Interviewer: What is the target, and where does the binder meet it?

Designer: It is a DUF4258 domain-containing protein from Candidatus Diapherotrites. The binder, a nanobody, sits against a mostly helical surface bordered by strands. All structures and binding outcomes here are computed, not measured.

Interviewer: The target sequence is: MQTVCWTAHAQLRFAEKAAKYGINYGDIEMEVVRQKVRLREPGKDKFKTIFKVLNCFLTVVKVERKNLVHVLTLWESNENEVNKWRKTVK

The starting nanobody is: QVQLVESGGGLVQAGGSLRLSCAASGRPISNYYLGWFRQAPGKERDIVAAIGGSGSGTYYADSVKGRFTISRDNAKNTVYLQMNSLKPEDTAVYYCNADKYEGNSLDYEDSWGQGTQVTVSS

Co-folded model of the target and the binder:
Amino acid sequence: MQTVCWTAHAQLRFAEKAAKYGINYGDIEMEVVRQKVRLREPGKDKFKTIFKVLNCFLTVVKVERKNLVHVLTLWESNENEVNKWRKTVK
Amino acid sequence: QVQLVESGGGLVQAGGSLRLSCAASGRPISNYYLGWFRQAPGKERDIVAAIGGSGSGTYYADSVKGRFTISRDNAKNTVYLQMNSLKPEDTAVYYCNADKYEGNSLDYEDSWGQGTQVTVSS
């Protein structure tokens, strides 16, 4: 079981999405650990995950450690990211 | 660059109220996403409340919903946190943050105040 930690910037990005869509931390943390779509990003141990929560798609950028995931930021997924999700998950 | 200075902290009895202010200078806050964070000794800094630009919504952590209210006055370039029904567990240093972020990237600019202490006695 991995612990999910959030940078201050990521917490603000979460707050924005929570205000807009009613998403909570648990919804995102479950998908970040599940990570059905996981893409390597430039940088050490840095990954993107793409997932659907409620009625929107979110992209999270994170750094992975042994028992820890550190969320750096998140945004509403663009069309290319949604398409990667559709090709992988469906 | 925006500079932020918090004020309004202090010692208050449980059940009491305080109003924190965050005065900004250097740039208008109207286009920033603004937040109040708090940090208790030995704990990480956690978001308490946030408010977006014009027409954006507000966010409150579950632990403060119904008790705290964030607001902004763009004409005074100031952000406020009204804290009512204060509890000992609200004791922390409170920080104001302004975050300017215009894209899907890891690049952003933010600014922090130096913090103001809030102590709630039982």

Numbering runs sequentially along each chain, with no antibody scheme. What does the binder edit Tyr59Val do?

Designer: Tyr59, in CDR2, rests against the target's Phe14, Ala15 and Ala18. Predicted binding is greatly reduced, and the mutant cannot be placed reliably. Valine is probably too short to cover this hydrophobic patch. The starting design remains the incumbent, the best so far and the basis for the next edit.

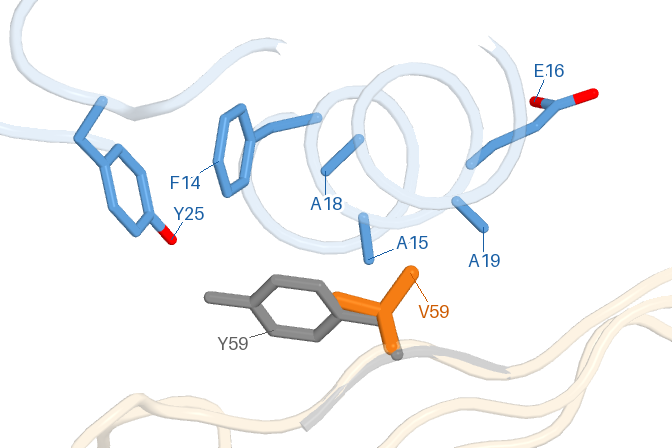
Tyr59Val is overlaid on the incumbent's pose near target Phe14, Ala15 and Ala18, with the old side chain gray, the new one orange and target residues blue. These views use one predicted model apiece and draw its polar contacts as dashes; a bond that most other predictions lack is treated as absent in the text.

Interviewer: What about Asn104Ser, in CDR3?

Designer: Asn104 lies against the target's Trp75. Predicted binding is essentially unchanged, so the incumbent stays. Serine still meets Trp75, and binder Asp99 gains a salt bridge to target Arg13. However, binder Tyr101 loses target His9, and binder Leu106 loses target Leu72 and Thr73. These changes may cancel out.

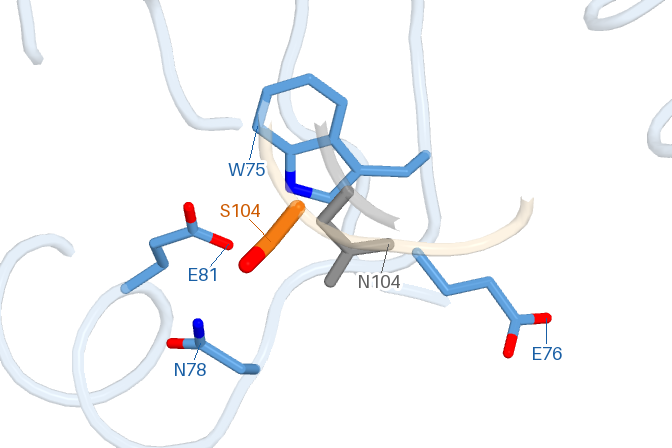
Asn104Ser is shown beside target Trp75, Glu76 and Asn78.

Interviewer: And Asn104Leu, at that same contact with target Trp75?

Designer: This mutant is predicted to bind more weakly. Leucine touches target Trp75 and Asn78, while binder Leu106 again loses target Leu72 and Thr73. Serine tolerates those same losses, so the position may prefer a small or polar residue.

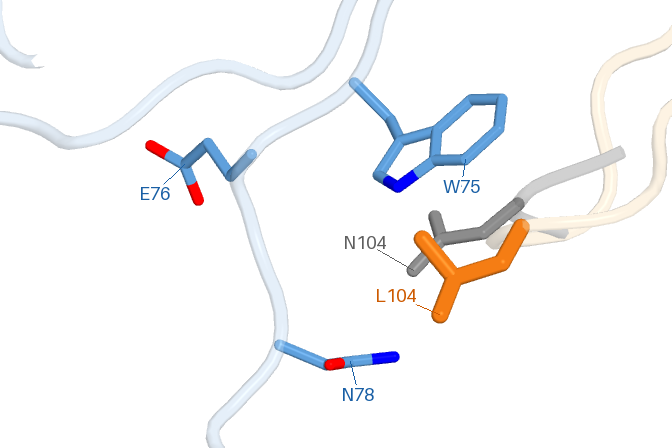
Asn104Leu appears with target Trp75, Glu76 and Asn78.

Interviewer: How does Gly35Ser fare in CDR1?

Designer: Gly35 only grazes the target's Leu12. With serine, predicted binding is reduced. That contact stays marginal, binder Asp99 trades its hydrogen bond to target His9 for a salt bridge to Arg13, and binder Leu106 leaves target Lys46 and Leu72. Even a small side chain here may shift how the binder sits.

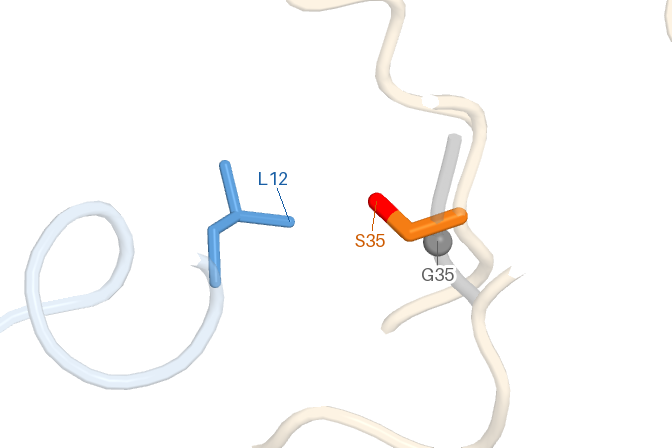
Gly35Ser is drawn next to target Leu12.

Interviewer: What happens with Ala50Leu?

Designer: Ala50, in CDR2, lightly brushes target Leu12 and Ala15. Predicted binding is sharply reduced, and no dependable bound arrangement emerges. There may be too little room for leucine against the helix.

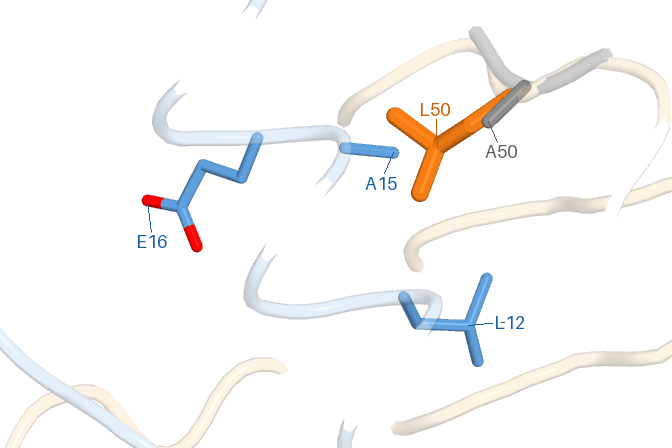
Ala50Leu is shown with target Leu12, Ala15 and Glu16.

Interviewer: And Ser105Gly, back in CDR3?

Designer: Ser105 makes only glancing contact with target Thr73 and Trp75. The mutant is predicted to bind far more weakly, and its placement is uncertain. Such faint contacts do not explain the loss, though glycine's flexibility could unsettle the loop.

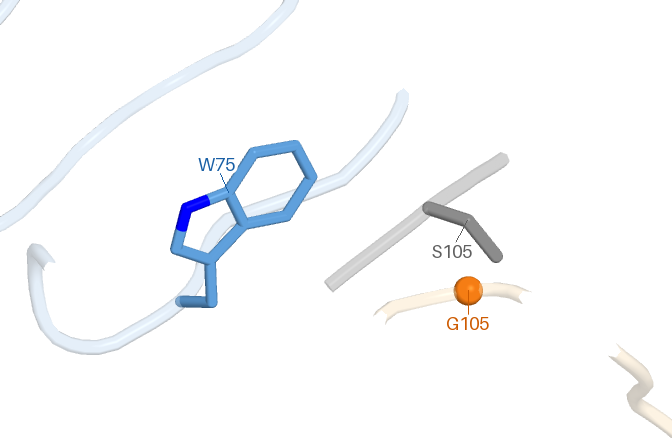
Ser105Gly is overlaid on the incumbent's pose beside target Trp75.

Interviewer: What does Tyr101Gln do?

Designer: Tyr101, in CDR3, leans on target His9 and Arg13. Predicted binding is improved, and this mutant becomes the incumbent. Glutamine keeps those contacts and adds hydrogen bonds to target His9 and Thr73. Binder Asp99 gains a salt bridge to target Arg13, and binder Asn104 hydrogen-bonds to the backbone of target Glu76, although binder Leu106 loses target Thr73. A slimmer, flexible amide seems to suit these polar neighbours better than a ring.

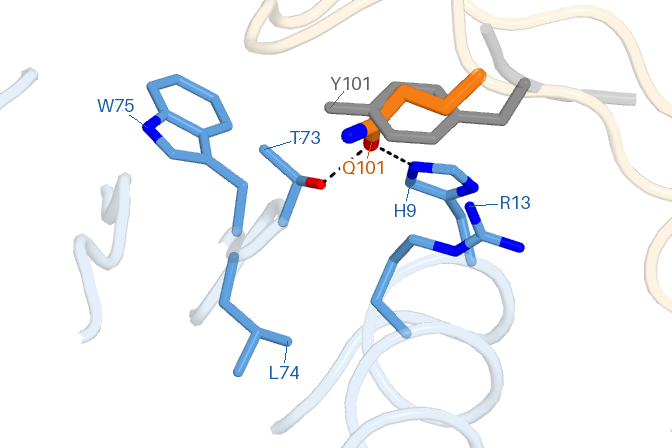
Tyr101Gln appears among target His9, Arg13 and Thr73.

Interviewer: With Gln101 carried forward, what about Ser105Leu?

Designer: The serine still just skims target Thr73 and Trp75. Predicted binding is greatly reduced. Leucine settles against Trp75, but binder Gln101 loses target His9, and the backbone hydrogen bond from binder Arg45 to target Gln11 disappears. Given the glycine result, serine may support a loop shape that neither replacement preserves.

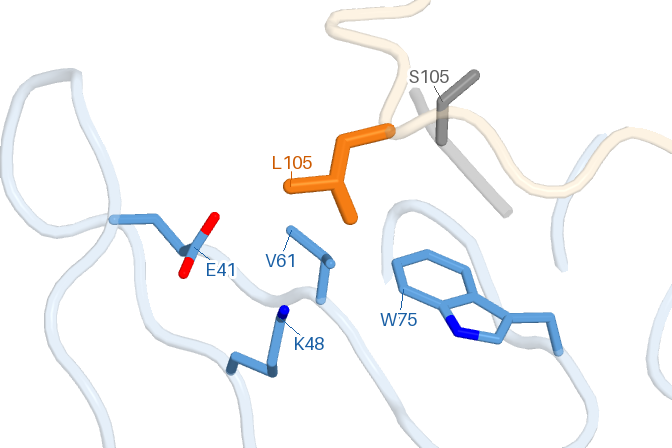
Ser105Leu is drawn with target Glu41, Lys48, Val61 and Trp75.

Interviewer: How about Tyr33Arg?

Designer: Tyr33, in CDR1, lies against target Leu12 and Glu16. The mutant is predicted to bind more weakly. Arginine forms a salt bridge with Glu16 but also approaches the target's positive Arg13, which loses its salt bridge to binder Asp99. Binder Arg45 loses its bond to target Gln11 too. Repulsion and rearrangement probably outweigh the new pairing.

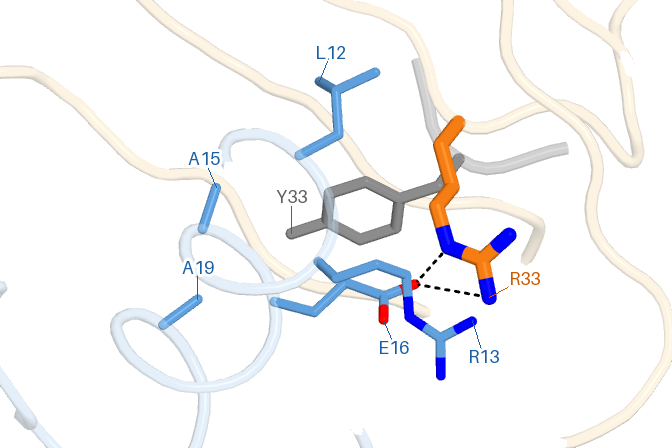
Tyr33Arg is shown near target Leu12, Arg13 and Glu16.

Interviewer: What comes of Tyr108Leu?

Designer: Tyr108, in CDR3, contacts target His9. Predicted binding is about the same, so the incumbent keeps tyrosine. Leucine reaches target His9 and Thr73, while among other shifts binder Gln101 loses His9 and meets target Glu16. An aromatic ring appears dispensable here.

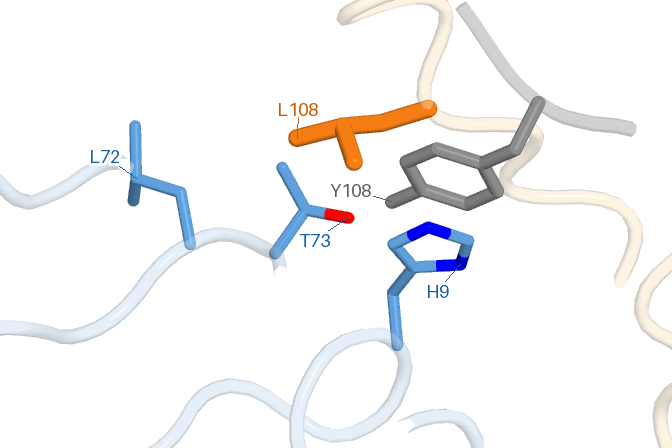
Tyr108Leu appears beside target His9, Leu72 and Thr73.

Interviewer: And Asn97Glu?

Designer: Asn97, at the base of CDR3, scarcely reaches target Leu12. Predicted binding is severely reduced, with no trustworthy model of the complex. A longer, charged side chain may be costly to bury beside that hydrophobic leucine.

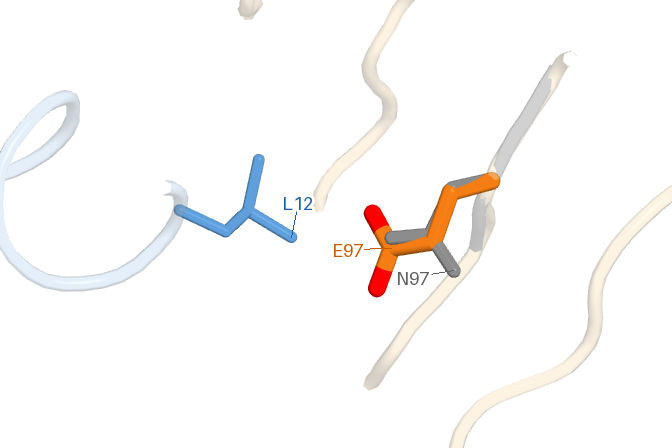
Asn97Glu is overlaid on the incumbent's pose near target Leu12.

Interviewer: What does Tyr33Asp do?

Designer: It removes the ring that meets target Leu12 and Glu16. Predicted binding is effectively unchanged, and the edit is not kept. Aspartate retains Leu12 and forms a salt bridge with target Arg13, but sits near the negative Glu16. As with arginine, attraction comes with repulsion, though here they seem to balance.

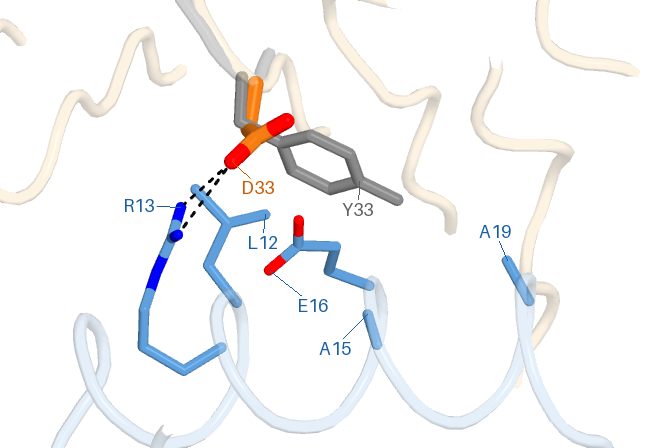
Tyr33Asp is drawn with target Leu12, Arg13 and Glu16.

Interviewer: What about Asp99Gln, in CDR3?

Designer: Asp99 hydrogen-bonds to target His9, touches Leu12 and forms a salt bridge with Arg13. The edit leaves predicted binding much the same, so aspartate stays. Glutamine hydrogen-bonds to His9 and Arg13, and further hydrogen bonds appear elsewhere, but binder Gln101 loses its contacts with those target residues. The new bonds may simply replace what is lost.

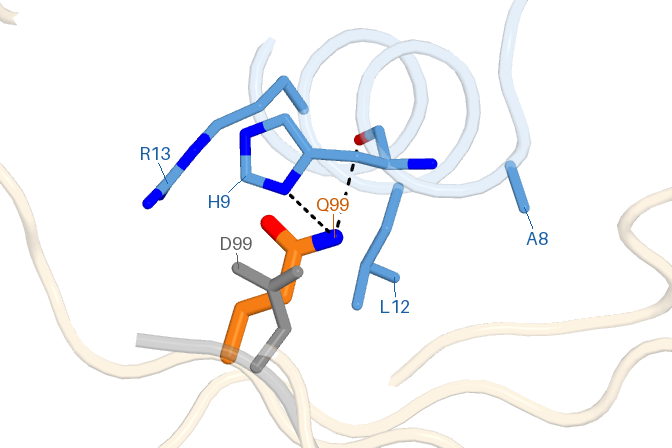
Asp99Gln is shown among target His9, Leu12 and Arg13.

Interviewer: How does Leu106Glu fare?

Designer: Leu106, in CDR3, nestles against target Lys46, Val61 and Leu72. The mutant is predicted to bind more tightly and becomes the incumbent. Glutamate forms a salt bridge with Lys46 and contacts target Thr73 and Trp75, despite the target's nearby Glu41. Hydrogen bonds involving backbone atoms now join binder Tyr33, Glu102 and Ser105 to target Ala15, Glu16 and Arg13, respectively, while binder Asp99 loses target His9 and Leu12. Both the charge pairing and the wider resettling may contribute.

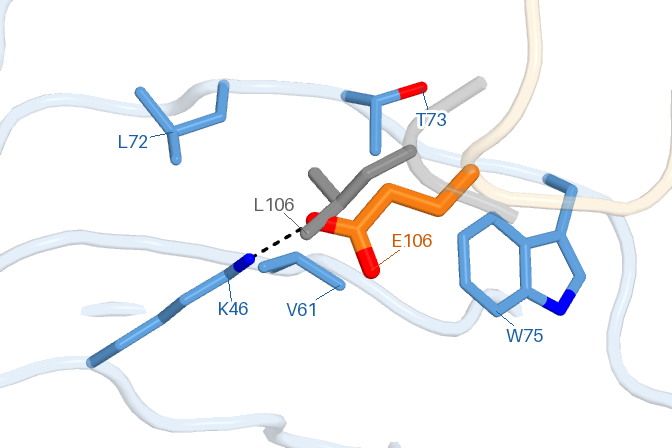
Leu106Glu appears with target Lys46, Val61, Thr73 and Trp75.

Interviewer: With Gln101 and Glu106 in the incumbent, what does Glu106Tyr do?

Designer: It replaces the side chain that pairs with target Lys46 and touches Thr73 and Trp75. Predicted binding is reduced. Tyrosine hydrogen-bonds to target Glu41 and contacts Val61 and Trp75, but the salt bridge goes, as does binder Glu102's backbone bond to target Glu16. Since leucine and tyrosine both trail glutamate, negative charge probably matters here.

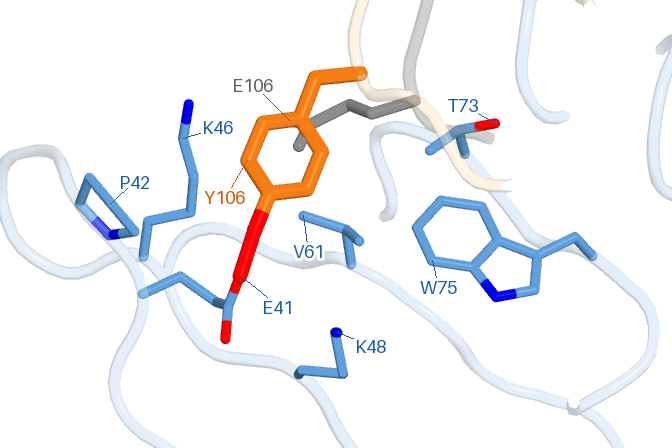
Glu106Tyr is drawn near target Glu41, Lys46, Val61 and Trp75.

Interviewer: And Tyr33Asp on this incumbent?

Designer: Tyr33 now touches target Leu12, Ala15 and Glu16, and hydrogen-bonds to the Ala15 backbone. Predicted binding is again about unchanged, so tyrosine stays. Aspartate pairs with target Arg13, and binder Asp99 regains target His9 and Leu12, but the backbone bonds from binder Glu102 and Ser105 disappear. It looks like another even trade.

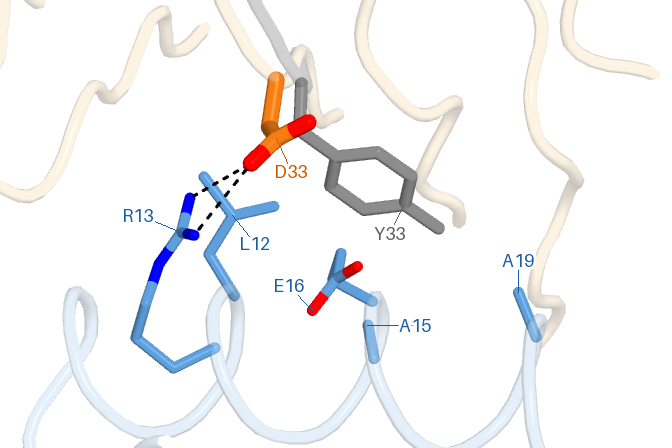
Tyr33Asp is shown beside target Leu12, Arg13, Ala15 and Glu16.

Interviewer: Which design is best overall?

Designer: The one carrying Tyr101Gln and Leu106Glu. It is predicted to bind far more tightly than the start, with a confidently modelled interface.

Its sequence is: QVQLVESGGGLVQAGGSLRLSCAASGRPISNYYLGWFRQAPGKERDIVAAIGGSGSGTYYADSVKGRFTISRDNAKNTVYLQMNSLKPEDTAVYYCNADKQEGNSEDYEDSWGQGTQVTVSS

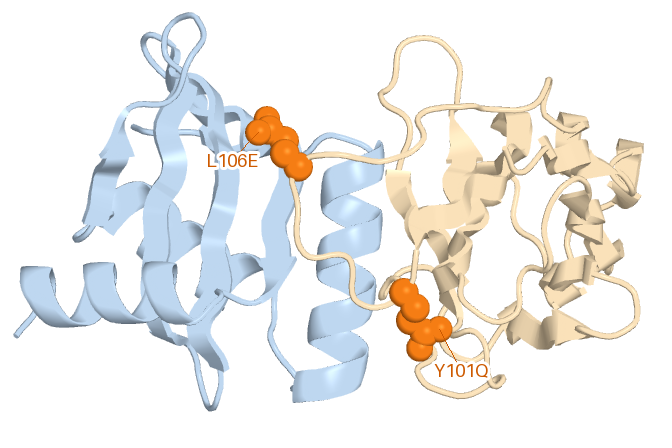
The whole final complex shows the target in pale blue and the binder in pale orange, with the Tyr101Gln and Leu106Glu side chains as orange spheres.

Interviewer: What does this target want from a binder?

Designer: The predictions favor hydrophobic cover over the helix, particularly a large side chain like binder Tyr59 against target Phe14, Ala15 and Ala18. The binder's framework residues Phe37, Arg45, Ile47 and Trp112 hold the stretch around target Ala8, Gln11 and Leu12, though no edit tests them.

In CDR3, they favor polar side chains: glutamate at 106 facing target Lys46, and glutamine at 101, although its direct contacts are no longer prominent in the final model. Binder position 99 accepts aspartate or glutamine beside target Arg13, 104 accepts asparagine or serine, 108 tyrosine or leucine, and 33, in CDR1, tyrosine or aspartate.

They disfavor arginine at binder position 33 and leucine at 104. They also favor keeping binder Gly35, Ala50, Asn97 and Ser105: these hardly contact the target, yet every replacement tried there reduces predicted binding.